The target was a STAS/SEC14 domain-containing protein from Hymenobacter, possibly a single domain of it. Its site spanned helices, strands and the loops between them, with aromatic and aliphatic side chains set among charged ones.

Target sequence: MPFSALRIYFDNPAGRVLEHPDGYVVILYHPGARVLFELQAFLQHTGQLLHRRGWHKLLSDHRAMTPFSAEERAWILDYWLTRQTEGGTAIVGAGVYPPAHLAQLPAAHLDQPAHLPGITYRFFATPEAAAAWLAQYA

Starting minibinder, 73 residues: MLKLFVIKEGGITLYYAEISKNGKLVAIITAETLDDAKKKLRKWLEENPDIMEEVDLFLPAFAASRVEKEEER

Predicted complex (target, then binder):
Amino acid sequence: MPFSALRIYFDNPAGRVLEHPDGYVVILYHPGARVLFELQAFLQHTGQLLHRRGWHKLLSDHRAMTPFSAEERAWILDYWLTRQTEGGTAIVGAGVYPPAHLAQLPAAHLDQPAHLPGITYRFFATPEAAAAWLAQYA
Amino acid sequence: MLKLFVIKEGGITLYYAEISKNGKLVAIITAETLDDAKKKLRKWLEENPDIMEEVDLFLPAFAASRVEKEEER
Repeated sequence: MPFSALRIYFDNPAGRVLEHPDGYVVILYHPGARVLFELQAFLQHTGQLLHRRGWHKLLSDHRAMTPFSAEERAWILDYWLTRQTEGGTAIVGAGVYPPAHLAQLPAAHLDQPAHLPGITYRFFATPEAAAAWLAQYA
Repeated sequence: MLKLFVIKEGGITLYYAEISKNGKLVAIITAETLDDAKKKLRKWLEENPDIMEEVDLFLPAFAASRVEKEEER
């Protein structure tokens, strides 16, 4: 199912949060510069949807994403560290990236998922490959 | 890789962070508050840029992890 056919849960200048009928959240990062509170709202609504639906799977499309700024990086790391102390249901995340980005990754990160605190994560070149991988999880 | 744990026993809270590289433990950081643990971790990462680079590789994964209930703010 194309992303344009999915129900929009949230949209702002930072990104779009979509509901997939197969029981996972899809997020799309918008191109261009971001204001920090818009990135925060985008990601907070992503978590809200996962919680509201009881879903544990996420497809993130980074193909248009401007790299995170230092301020954004600091916020993301701080939130991730804080959440590790609070527990919660682990997420299975599939990220979609431009081929040039993937070519620069260590081969081990392309061939198998990373098991990080709170998330099992894998890199993909296409949304179709990401979705097929997510389908292997309940 | 970076993991942060909380140990609560007998009314004592301890924040405990493990830092690993290539599956090997390279540092352990302890603190009595979350803020102190974060400060020590940030300082350690600044002094160890090769590990900071690996953390940055997974920054999008960290962004994708579940956000706690900030809707009440």

All structures were computed, and every binding outcome was predicted from a modeled interface rather than measured.

At the start, the binder's second helix laid residues 57 to 63 against target side chains including F68, I76, W80, L116 and Y121. Its first two strands and first helix covered the target's helical stretch from D78 to T85.

The first step was L57Q/A61L, and per the model, binding moved downward relative to the starting design. In the binder's second helix, L57 had rested on target L105 and H109, and A61 on target Y121. The variant could not be placed with confidence. Glutamine may have weakened a hydrophobic contact, or leucine may have crowded the tyrosine, but the two effects could not be separated.

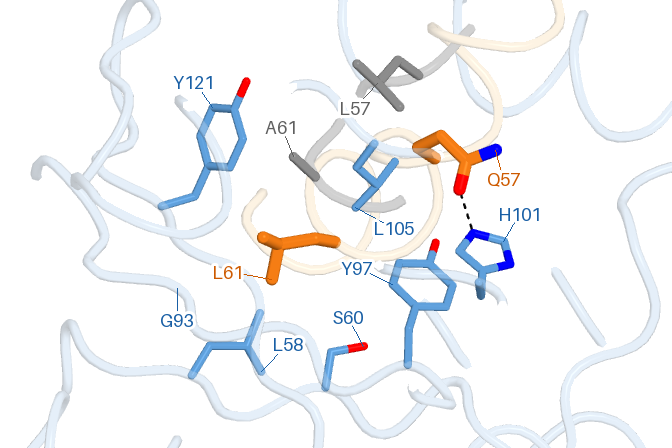
A61L and L57Q are shown near target Y97, L105 and Y121, with old side chains gray, new ones orange and target residues blue. Only one of the repeated predictions is pictured each time, with dashes for its possible hydrogen bonds; some don't hold up in repeat predictions, and the text doesn't count them.

Under M1D/A63M, predicted affinity fell sharply. M1, on the binder's first strand, had touched target L116, while A63 in the second helix had sat against target L43 and I76. No reliable pose emerged. A carboxylate beside a leucine and a long methionine in an alanine's space were both plausible causes.

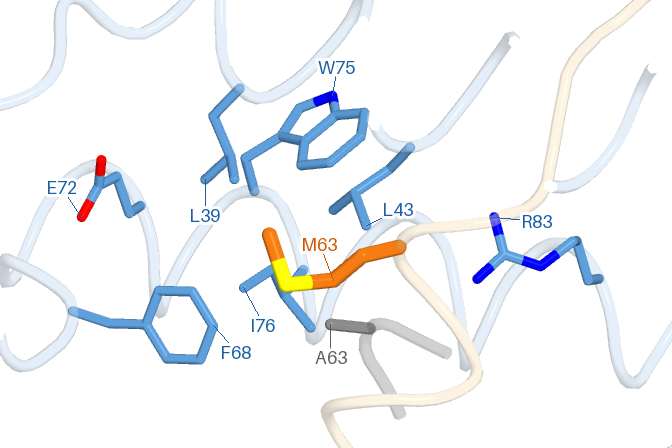
A63M is laid onto the earlier design's pose, among target L43, F68 and I76.

The L4F/P60A variant was predicted to bind more loosely than the working design. The binder's first-strand L4 had met target L81 and T85, and its second-helix P60 had nestled among target H62, F68 and Y97. Proline's ring often packs well against aromatic faces, and alanine offers less surface. With the variant's placement uncertain, though, the bulkier phenylalanine could equally have been responsible.

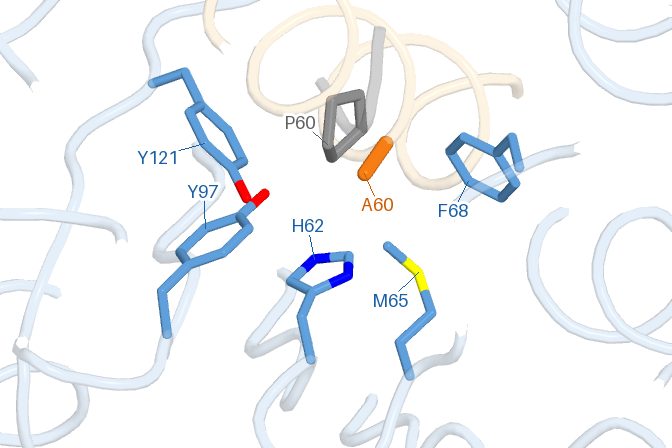
P60A is shown with target H62, F68 and Y97.

Modeled binding after F58Q moved downward. From the binder's second helix, F58 had reached target H109, A114, L116 and F123. The model gave no dependable position for the glutamine, but a flexible polar amide would be a poor substitute for a ring in this largely hydrophobic patch.

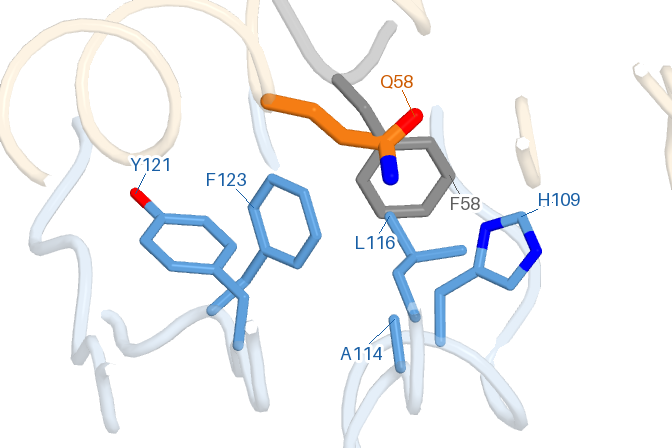
F58Q is shown with target H109, A114, L116 and F123.

With P60E, predicted affinity dropped steeply. This time the binder's proline was changed alone, and the complex no longer had a well-defined arrangement. The likely cost was stripping water from a carboxylate to put it where a compact ring had met target H62, F68 and Y97.

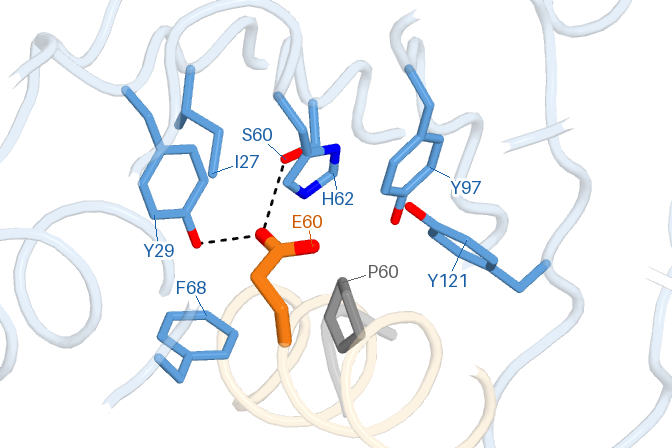
P60E is shown among target H62, F68, Y97 and Y121.

L41K came out of the model as a much looser binder than the working design. L41, in the binder's first helix, had made a leucine-to-leucine contact with target L81. No trustworthy pose was found, but lysine presumably put a charge into a greasy contact, and it may also have disturbed the binder's own core.

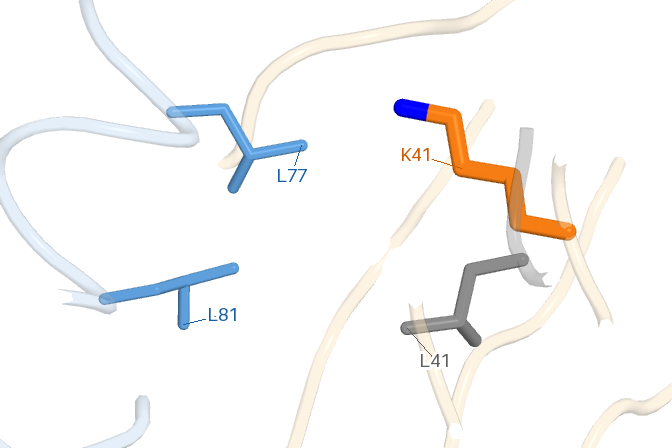
L41K is shown beside target L77 and L81.

Per the model, binding after L34I/L45F moved far downward. Both positions lay in the binder's first helix, where L34 had leaned on target T82 and L45 had only grazed target L77. Those modest contacts did not explain so large a loss, and the variant's pose was uncertain. Isoleucine's beta branch or phenylalanine's bulk might have upset the packing of the helix.

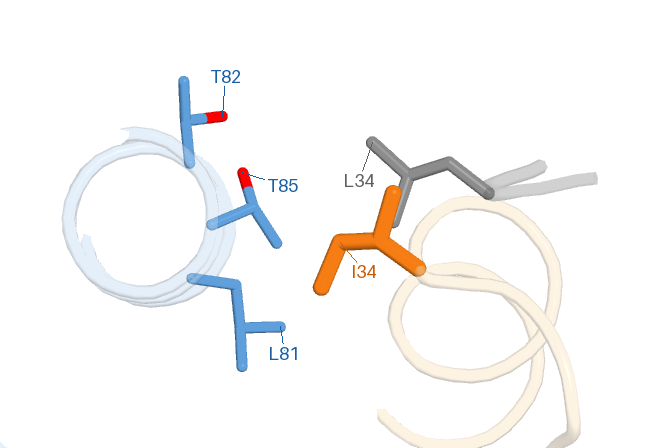
L34I is shown with target L81, T82 and T85.

Under V55T/A61R, computed affinity fell a long way. In the binder's second helix, V55 had brushed target L77 and A61 had faced target Y121. The variant had no convincing placement. Both larger residues tried at position 61 had now accompanied losses, suggesting limited room, although neither had been tested alone.

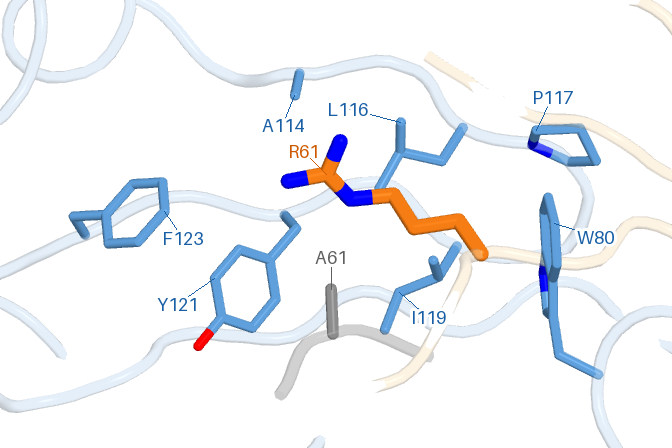
A61R is laid onto the earlier design's pose, near target L116, I119 and Y121.

F62I/E68Y was predicted to bind about as well as the working design. In the binder's second helix, F62 had contacted target W80 and L116, whereas isoleucine met I76, L77 and W80. E68, in the third helix, had lacked a steady partner, while tyrosine lay against target H51 and made a backbone hydrogen bond to target R83. Binder K38, M52 and L59 also picked up target L81, R73 and L77, respectively. These new contacts brought no net gain, so the starting sequence remained the working design.

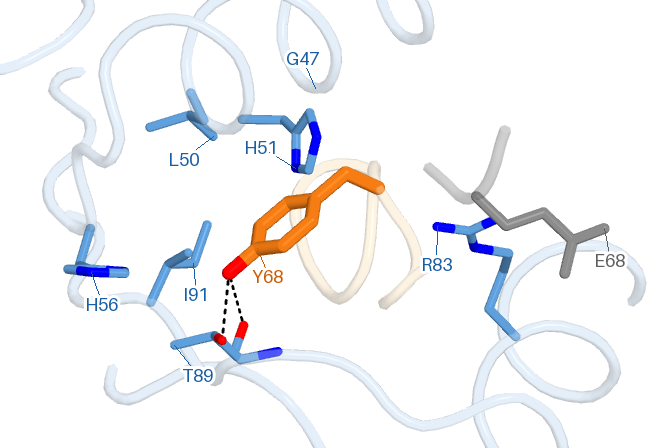
E68Y is shown with target L50, H51 and R83.

After P60L, modeled binding moved sharply downward. Leucine kept binder position 60 hydrophobic, yet the model could not settle on a pose. Taken with the alanine and glutamate variants, this suggested that the fit against target H62, F68 and Y97 depended on proline's compact shape or its restricted backbone.

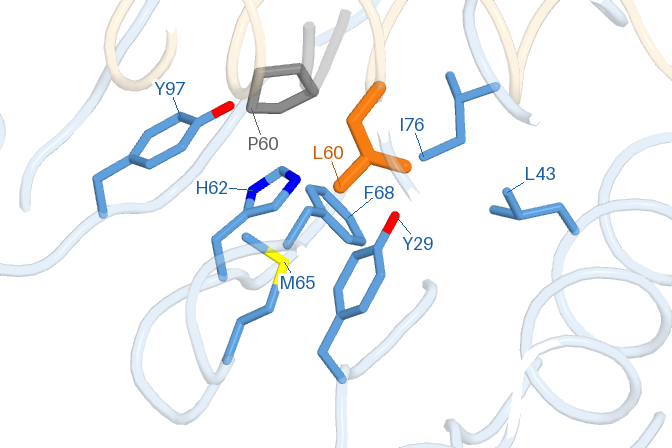
P60L is shown among target H62, M65, F68 and Y97.

Under S65A/R66N, predicted affinity moved upward. In the loop after the binder's second helix, S65 had hydrogen-bonded to target R83, and R66 had only skimmed target G47 and R83. Now alanine lay against target G118 and I119, while asparagine contacted target Y79 and W80 and hydrogen-bonded to the backbone of I76 and W80. Elsewhere, binder V55 gained target L77, binder V67 gained target T46 and G47, and binder A63 lost target L43. Removing a positive charge near target R83 may have helped the loop settle, but neither mutation could be credited alone. Both entered the working design.

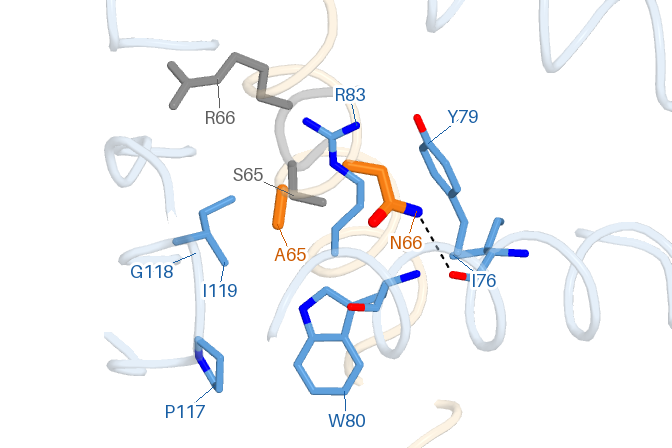
R66N and S65A are shown with target I76, W80, R83, G118 and I119.

L59A/R73M was predicted to be far looser than this new working design. The binder's second-helix L59 had packed against target F68, R73 and I76, whereas its own terminal R73 had no lasting contact. The variant could not be reliably positioned. Lost leucine packing seemed the likelier cause, though the step did not isolate it.

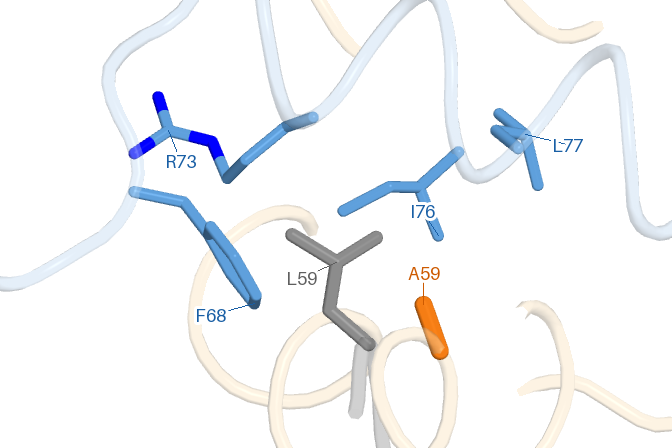
L59A is shown with target F68, R73, I76 and L77.

Per the model, binding after M1A/E54R dropped heavily. Binder M1 had covered target L116, and E54 in the second helix had made glancing contact with target H109. The new pose was unresolved. Both replacements of M1 had coincided with large losses, but each had a companion mutation, here a charge reversal.

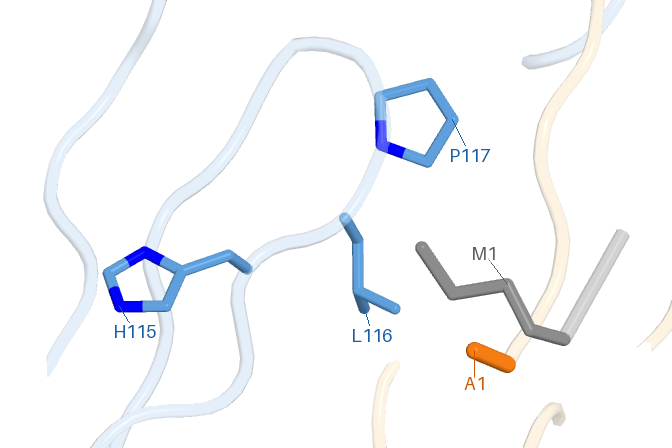
M1A is shown beside target H115, L116 and P117.

With F58V/E71K, computed affinity moved far downward. Binder F58 had occupied the patch formed by target H109, A114, L116 and F123, and third-helix E71 had touched target H51. There was no secure pose to inspect. Valine probably lacked the ring's reach, consistent with the earlier F58Q result, although the reversed charge at 71 may have contributed.

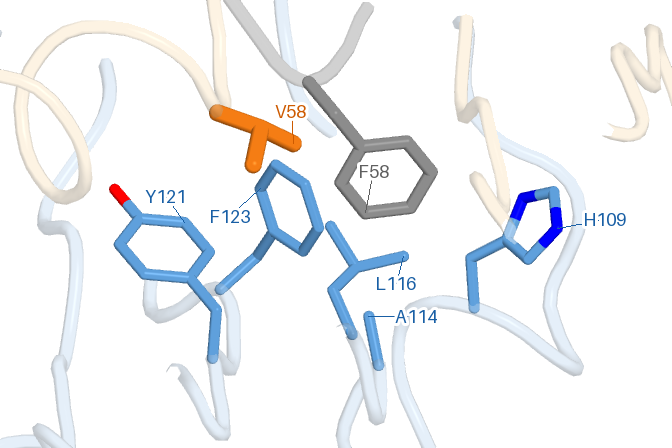
F58V is shown with target H109, L116, Y121 and F123.

M52Q was predicted to bind more tightly than the working design. In the binder's second helix, M52 had lain against target R73, but glutamine kept no steady target contact. The salt bridge from binder D56 to target R73 also disappeared, as did a contact between binder E68 and target T89. The contacts therefore did not explain the gain, though glutamine may have suited an exposed helical position. The mutation was carried forward.

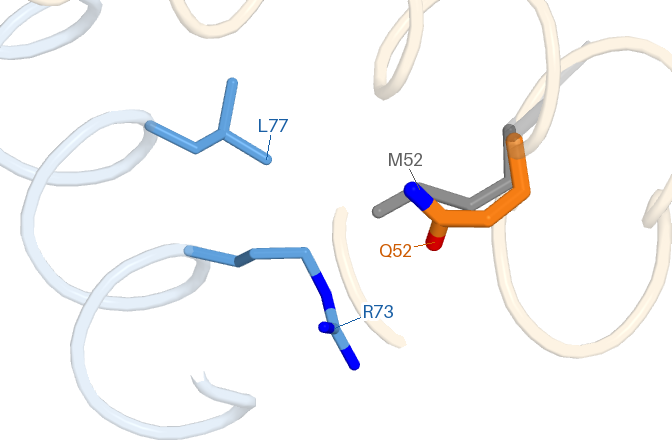
M52Q is shown near target R73 and L77.

Modeled binding after L4Y/A17L moved strongly upward. On the binder's first strand, L4 had contacted target L81 and T85, with a backbone hydrogen bond to Q84. Tyrosine spread across target W80, L81, Q84 and T85 and hydrogen-bonded to the backbone of L81. On the second strand, A17 had no stable contact, whereas leucine reached target W80 and L81. Binder V6, L34 and Q52 gained contacts with target T85, L81 and R73, respectively. In exchange, binder K38 lost its salt bridge to target D78, and binder P60 and F62 lost target Y97 and L116, respectively. The larger side chains probably buried the target helix more completely, though their separate shares were unknown. Both were kept.

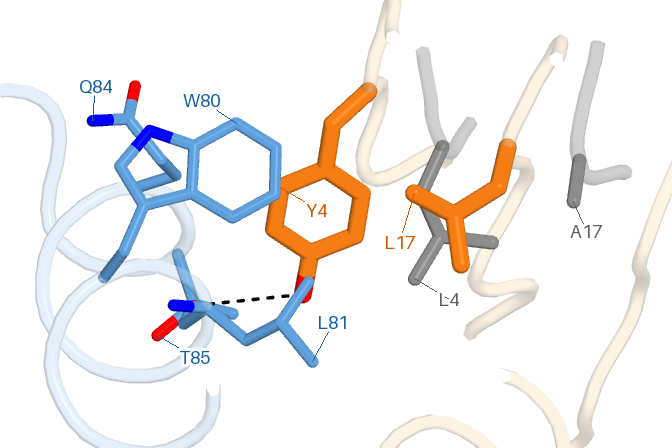
L4Y and A17L are shown with target W80, L81, Q84 and T85.

The best design overall carried L4Y/A17L/M52Q/S65A/R66N. Its interface was modeled with confidence, and its predicted binding was far better than that of the starting design.

Final sequence: MLKYFVIKEGGITLYYLEISKNGKLVAIITAETLDDAKKKLRKWLEENPDIQEEVDLFLPAFAAANVEKEEER

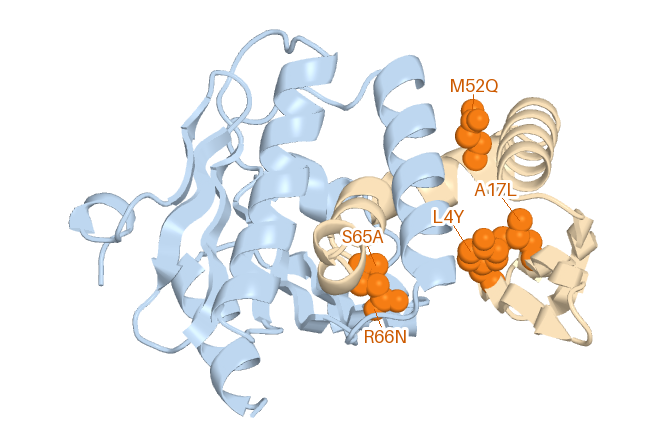
The final complex is shown with the target pale blue, the binder pale orange and the side chains that differ from the start as orange spheres.

Overall, the predictions favored a binder that covered two hydrophobic surfaces. Around target W80, L81 and T85, that meant binder Y4 and L17 together, supported by leucines at 2, 34 and 41. Along the binder's second helix, it meant an aromatic ring at 58 for target L116 and F123, a leucine at 59 for target F68 and I76, and proline at 60 for target H62 and F68. Alanines at 61 and 63 also appeared preferable, on evidence from paired mutations only.

Around that core, the predictions favored binder Q52 and the A65/N66 loop, whose asparagine hydrogen-bonded to target Q84 in the final model. That model also had salt bridges from binder R42 and D56 to target D78 and R73, respectively. The predictions argued against putting a charge at binder position 41, replacing P60 or removing the ring at 58, and more tentatively against shortening M1 or L59 or enlarging A61 or A63.